Q: The target is an EthD family reductase from a Syntrophomonadaceae bacterium: MVKIGSFYPNGEGATFDMKYYCEVYVPLLREWFGEALKKVVVDQGIYGGEPDAPPFFRAMGQFYFDTEEEGVSAYFSNLSKMAVERPNFTNITPIIQISQVIVEE

The starting nanobody, numbered sequentially along its chain, is: QVQLQESGGGLVQPGGSLRLSCAASGSSIRNYFLGWYRQPPGKQREWVATITHKGLKVYADSVKGRFAISRDNAKNTVYLQMNDLKPEDTAVYYCNAVNSGGQSWGQGTQVTVSS

In silico complex, binder last:
Amino acid sequence: MVKIGSFYPNGEGATFDMKYYCEVYVPLLREWFGEALKKVVVDQGIYGGEPDAPPFFRAMGQFYFDTEEEGVSAYFSNLSKMAVERPNFTNITPIIQISQVIVEE
Amino acid sequence: QVQLQESGGGLVQPGGSLRLSCAASGSSIRNYFLGWYRQPPGKQREWVATITHKGLKVYADSVKGRFAISRDNAKNTVYLQMNDLKPEDTAVYYCNAVNSGGQSWGQGTQVTVSS
């Protein structure tokens, strides 16, 4: 199983519309990625690992696929559509990472 | 950033073959995801194929089994071998390179499949 992680760094002036992301953007990704997309986890940052630390990421979107081929195909076939949609919910440039899931319980 | 220049387009009959090349300059392609996109007449640009920096190749369903993407890091070039061409493959073909700095695009090369 492979995960494509989308991580939206927190910072001054950063904006993130979680309602649009969950209600509009994620459904679009489900439509575009189709049956290749097996699981979605969306996280909202609360705070960092220290008492006074703000969250390092405003939001995280985690998108799961059975294989690297399916994940990479889904991502690149929809790269332009995702780029068009991103200004509708954030001014943050996400950090993208493709990861192999080693443990899932 | 990387600059990209496509070549190898042209007029070909249905069932024919073409090989597209995309020469990169300004940076090594070694650390890029490389791809081909196409824009058919009157339609939006669509994804054709991608090859990762590790050599994983993925294709749109419409071209699987007919097209082959490859890369030559020593020549700083990405290729698209197009076989069994059909009239619906007629499009401007664009080379694309992606890294942490964003996307780079070539200017495109015309492929026309007509009898």

A: All structures and outcomes here come from computational prediction of the binding interface, not from measurement.

Q: What does L56H do to the starting design?

A: Predicted affinity decreases sharply. Binder Leu56, in CDR2, lies against Glu68, Glu69 and Val72 on the target's helical surface. Leucine can cover valine and the carbon stems of the glutamates, which a polar ring may do less well. The variant cannot be placed reliably, so its contacts are unknown.

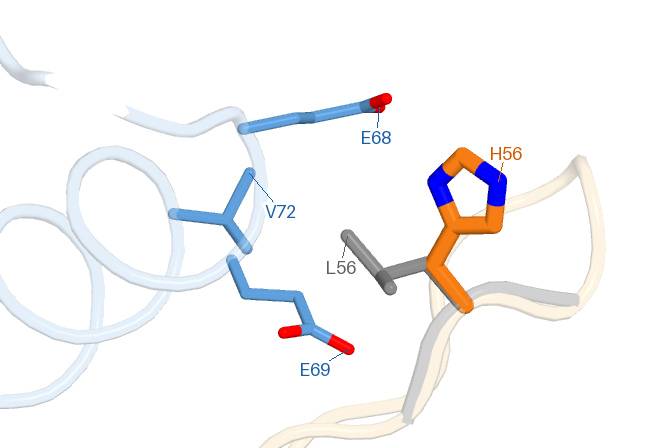
L56H laid onto the earlier design's pose, with the old side chain gray, the new one orange and target Glu68, Glu69 and Val72 blue. The close-ups each come from a single predicted structure, whose polar contacts are dashed; a bond that most other predictions lack is treated as absent in the text.

Q: And R30S, in CDR1?

A: The calculation is essentially indifferent. Neither arginine nor serine at binder position 30 holds a steady target contact. Binder Tyr37 loses its hydrogen bond to the backbone of target Phe76, and binder Val98 loses contact with that residue, without a clear cost. The starting design remains the baseline.

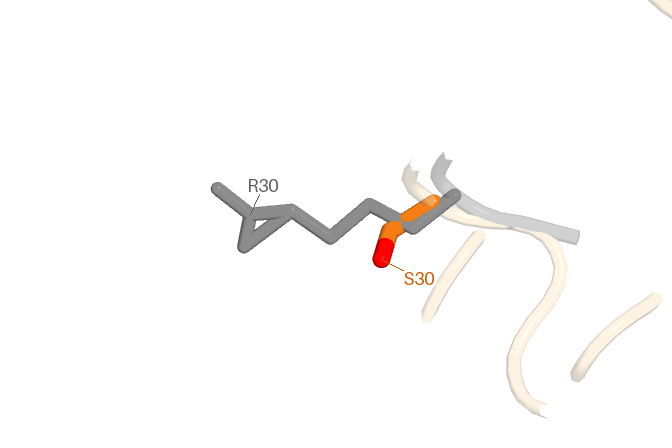
R30S, with no target residue near enough to be drawn.

Q: How does F33L fare?

A: It is a large predicted loss. Binder Phe33, in CDR1, rests against target Phe76, ring against ring. Leucine is also hydrophobic, but branched rather than flat. Its shape may fit poorly here, though no trustworthy pose emerges to show why.

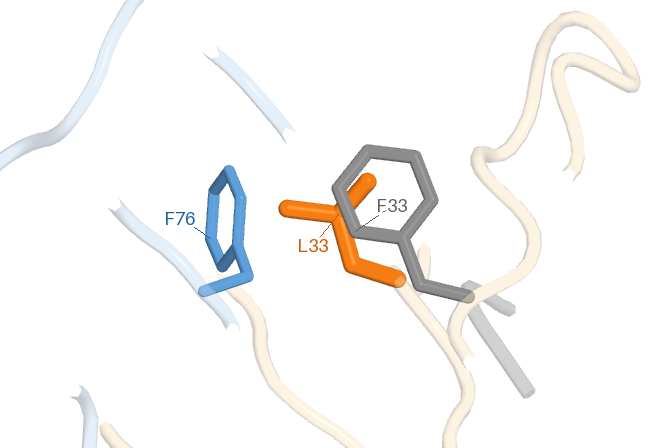
F33L beside target Phe76.

Q: What about L56Q?

A: The calculation strongly disfavors it. Glutamine could in principle hydrogen-bond to target Glu68 or Glu69, but the modelled placement is too uncertain to show any such bond. An amide is plausibly a poor replacement for leucine's nonpolar tip beside target Val72.

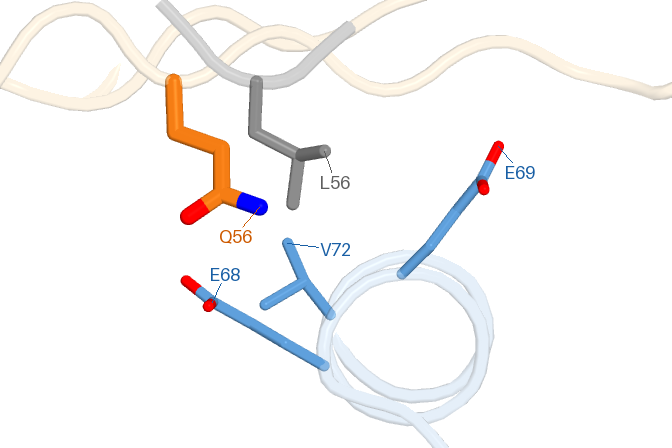
L56Q with target Glu68, Glu69 and Val72.

Q: What happens with L56T?

A: It is expected to hurt, though less than histidine or glutamine. Threonine is shorter than leucine and carries a hydroxyl, so it may cover less of target Glu68, Glu69 and Val72. Its actual contacts are unresolved.

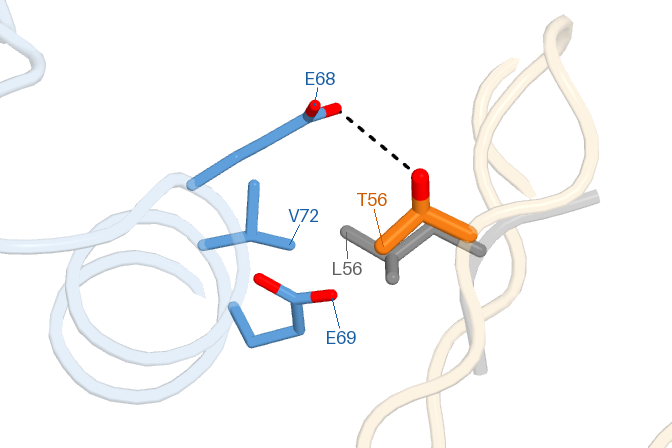
L56T near target Glu68, Glu69 and Val72.

Q: And L56Y?

A: That swap is expected to reduce affinity greatly, and it yields no dependable pose. Tyrosine offers plenty of nonpolar surface, but in a long, rigid form. Leucine's fit against target Glu68, Glu69 and Val72 therefore seems to involve shape as well as hydrophobicity.

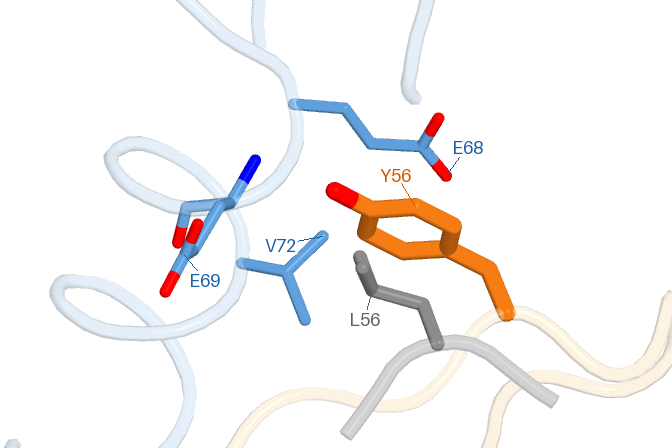
L56Y alongside target Glu68, Glu69 and Val72.

Q: What comes of T50I+Q103Y?

A: The pair is a predicted loss. In the baseline, binder Thr50 in CDR2 touches target Phe76, and binder Gln103 in CDR3 touches target Leu79. Both swaps add hydrophobic bulk beside hydrophobic partners, which sounds suitable, yet the arrangement of the complex becomes uncertain. Neither can be blamed individually.

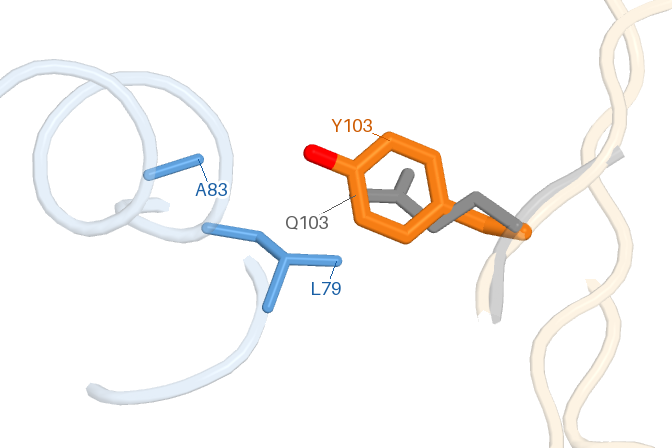
The Q103Y swap with target Leu79 and Ala83.

Q: How about F33W?

A: Predicted affinity decreases. Tryptophan keeps an aromatic surface where binder Phe33 meets target Phe76, but its double ring needs more room. Crowding is one possible reason, although the model gives no reliable contacts to confirm it.

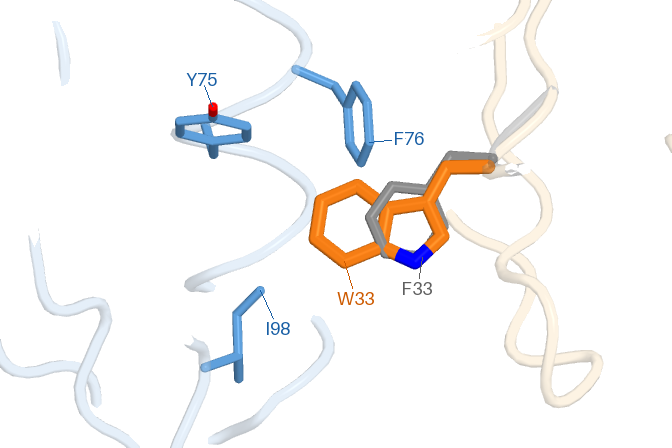
F33W with target Tyr75, Phe76 and Ile98.

Q: What does K54Y+V58G do?

A: It is expected to hurt badly. Both positions are in CDR2: binder Lys54 has no steady partner, whereas binder Val58 sits against target Glu69, Val72 and Ser73. Glycine removes that side chain and loosens the backbone, making it the likelier culprit. Still, the swaps come together and the pose is unresolved.

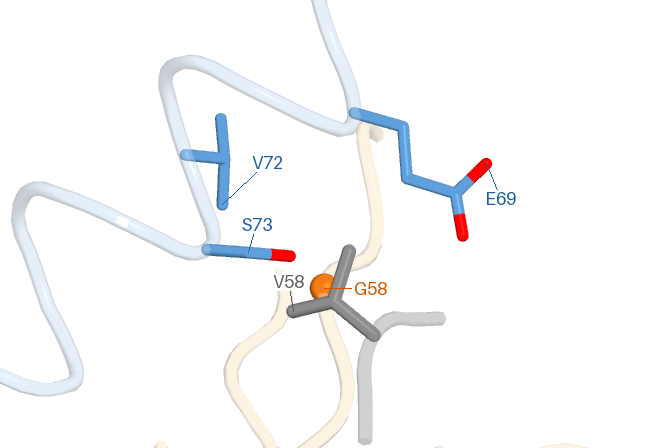
The V58G swap with target Glu69, Val72 and Ser73.

Q: And T50K?

A: The predicted loss is large. Binder Thr50 is a compact neighbor of target Phe76. Lysine would bring a long, charged side chain into largely nonpolar surroundings, where it would probably be costly to bury. The variant has no credible placement of its own.

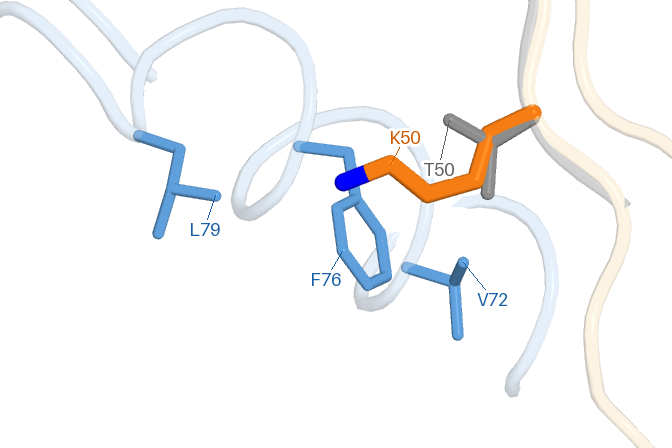
T50K laid onto the earlier design's pose, with target Val72, Phe76 and Leu79.

Q: What is the effect of H53T?

A: It is favored by the calculation. Neither histidine nor threonine at this CDR2 position steadily touches the target, but the neighboring binder Thr52 now meets target Val72. The benefit may be indirect, with the smaller, beta-branched residue letting the loop settle differently. This variant becomes the baseline.

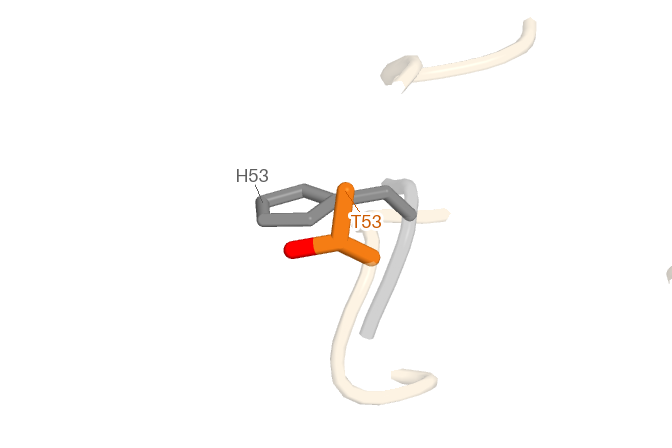
H53T, with no target residue close enough to appear.

Q: On that baseline, what does F33S do?

A: Little change is predicted. Binder Phe33 now reaches target Phe76 and Ile98. Serine keeps the Phe76 contact and loses Ile98, while binder Leu56 regains contact with target Val72, perhaps compensating. A ring is apparently dispensable in this background, though the contacts do not explain why serine is tolerated when leucine earlier was not. Phe33 stays.

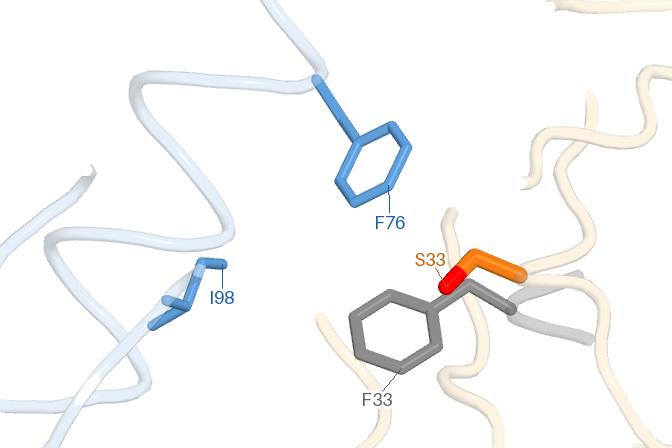
F33S with target Phe76 and Ile98.

Q: What about V98F+Q103Y, both in CDR3?

A: Predicted affinity increases greatly. Binder Val98 touched only target Phe76, whereas Phe98 spreads across Tyr75, Phe76, Leu79 and Ile96, a hydrophobic patch joining helix and strand that suits a broad ring. Binder Ser100 also forms a backbone-to-backbone hydrogen bond with target Ile96. At binder position 103, glutamine's contact with Leu79 gives way to tyrosine grazing target Ala83 and Arg86. The contacts point toward Phe98, but this variant cannot divide the credit. Both swaps join the baseline.

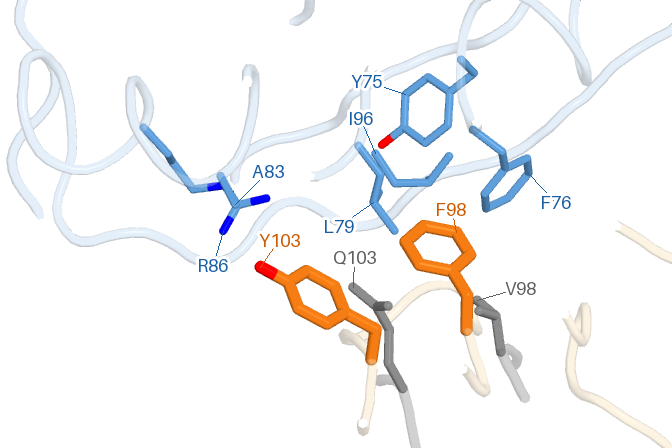
V98F+Q103Y with target Tyr75, Phe76, Leu79, Ala83, Arg86 and Ile96.

Q: How does F98I compare?

A: It is strongly disfavored by the calculation. Isoleucine keeps target Phe76 but gives up Tyr75, Leu79 and Ile96, and binder Ser100 loses its backbone bond. Since binder Tyr103 is unchanged, this isolates the value of Phe98. Like valine, isoleucine seems to lack the reach to span the patch and hold CDR3 against the strand.

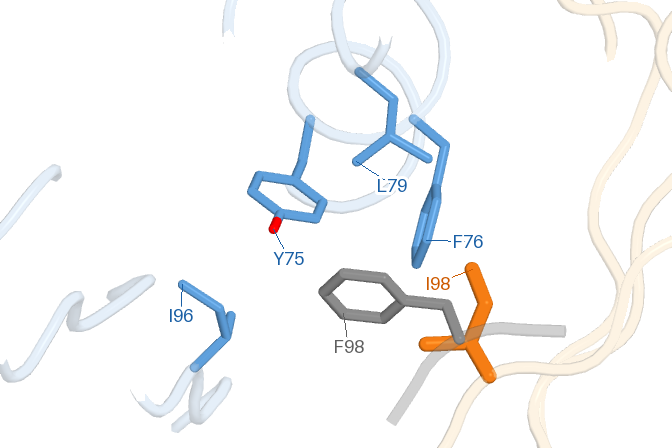
F98I with target Tyr75, Phe76, Leu79 and Ile96.

Q: And L56I+V58M?

A: Together they give a large predicted loss. Binder Ile56 only brushes target Glu68, which leucine lay against, while Met58 adds target Ser73 to valine's Glu69 and Val72. Binder Phe33 picks up Val72, but binder Thr50 and Thr52 lose it, and framework Trp47 loses Ser73. The longer methionine may displace its neighbors, though isoleucine could contribute too.

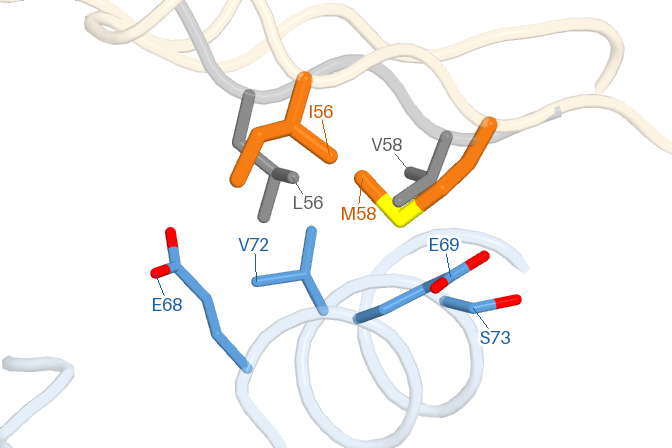
L56I+V58M with target Glu68, Glu69, Val72 and Ser73.

Q: What happens with F33L+F98G?

A: Predicted affinity falls steeply. Binder Gly98 holds none of the ring's contacts, and Leu33 keeps target Phe76 but loses target Ile98. The backbone bond from binder Ser100 disappears, as does binder Thr50's contact with Phe76. Binder Val58 reaching target Ser73 and binder Tyr103 reaching Phe76 do not make up for it. Both positions have already proved sensitive to single swaps, so both may contribute.

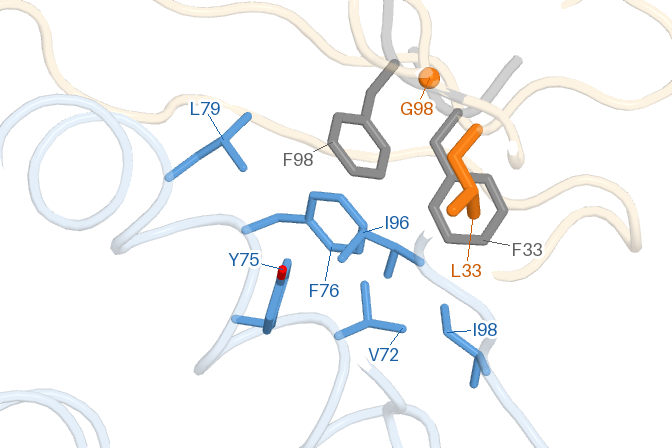
F33L+F98G with target Val72, Tyr75, Phe76, Leu79, Ile96 and Ile98.

Q: What does G101Y do?

A: It is expected to enhance affinity. Binder Gly101, in CDR3, only skims target Thr93, whereas tyrosine lies against Ile95 on the target strand. Binder Ser100 gains a further hydrogen bond to the backbone of target Ile96. The ring probably covers exposed hydrophobic surface while steadying the loop along the strand. This is the new baseline.

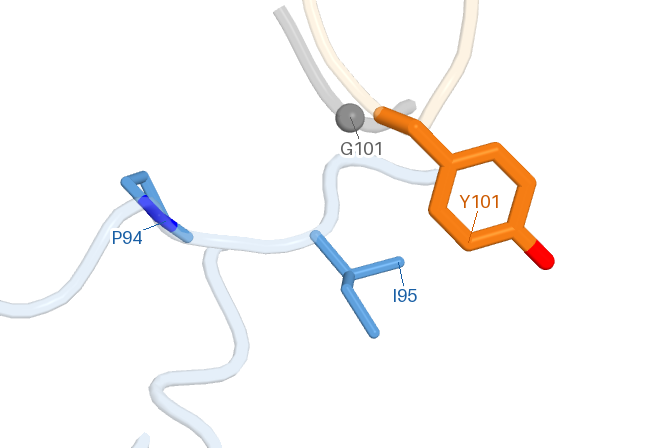
G101Y with target Pro94 and Ile95.

Q: How about L56Y+Y103T?

A: The combination is expected to hurt. Binder Tyr56 extends leucine's contact with target Glu68 to Glu69, and binder Lys64 gains a salt bridge with Glu69. However, binder Thr52 loses target Val72, and Thr103 scarcely reaches target Leu79, which Tyr103 rests against in this baseline. Lost nonpolar contact may outweigh the gains at the glutamates, but the swaps cannot be separated.

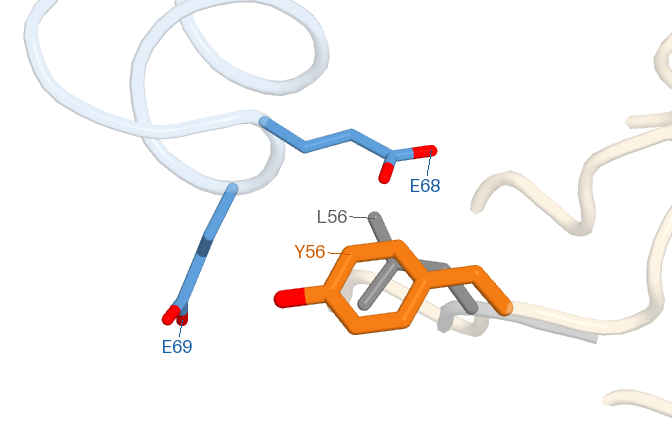
The L56Y swap with target Glu68 and Glu69.

Q: And L56I+N96D?

A: The calculation disfavors it. Binder Ile56 touches target Glu69 as well as Glu68, and binder position 96, in CDR3, makes only glancing contact with target Leu79 as either asparagine or aspartate. These contacts do not explain the loss. A charge beside a hydrophobic patch or isoleucine's different branching could be responsible.

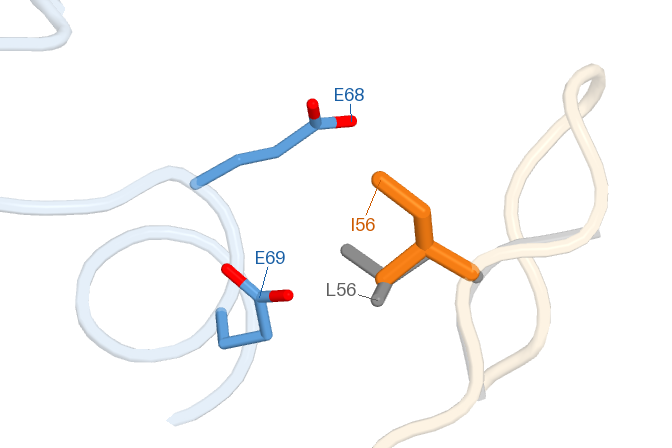
The L56I swap with target Glu68 and Glu69.

Q: Which design comes out best overall?

A: The one carrying H53T+V98F+G101Y+Q103Y, a large predicted gain over the start with a confidently modelled interface. Its sequence is: QVQLQESGGGLVQPGGSLRLSCAASGSSIRNYFLGWYRQPPGKQREWVATITTKGLKVYADSVKGRFAISRDNAKNTVYLQMNDLKPEDTAVYYCNAFNSYGYSWGQGTQVTVSS

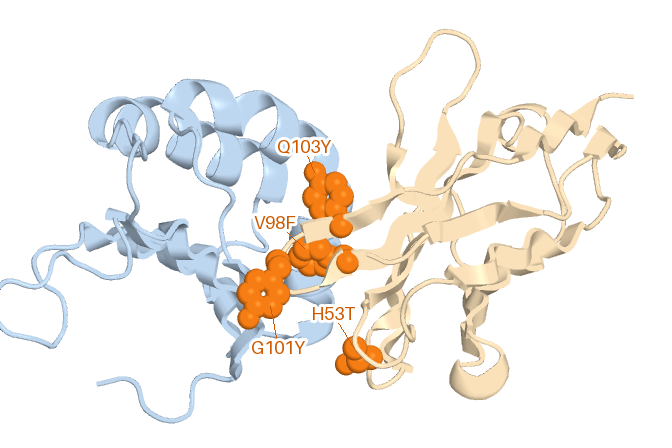
The whole final complex, with the target pale blue, the binder pale orange and side chains that differ from the start as orange spheres.

Q: What does this target want from a binder?

A: The predictions favor hydrophobic coverage around target Phe76, extended onto the nearby strand. Binder Phe33, Trp47, Thr50 and Phe98 surround that ring, and Tyr37 hydrogen-bonds to the backbone there. The clearest preference is for a broad aromatic side chain at binder position 98, reaching target Tyr75 and Ile96, where isoleucine falls well short. Along the strand, the favored arrangement has binder Tyr101 against target Ile95 and binder Ser100 hydrogen-bonded to the backbone of target Ile96. Binder Tyr103 covers target Leu79, though its own contribution is never isolated.

Around target Glu68, Glu69 and Val72, the calculation favors a compact CDR2: leucine at 56, valine at 58 and threonines at 50 and 52, with Thr53 apparently helping indirectly. Every variant replacing binder Leu56 or Val58 is a predicted loss, even those that add contacts, although several carry another swap. Also best avoided are lysine at binder position 50 and leucine or tryptophan at 33, where phenylalanine is retained and serine appears tolerated.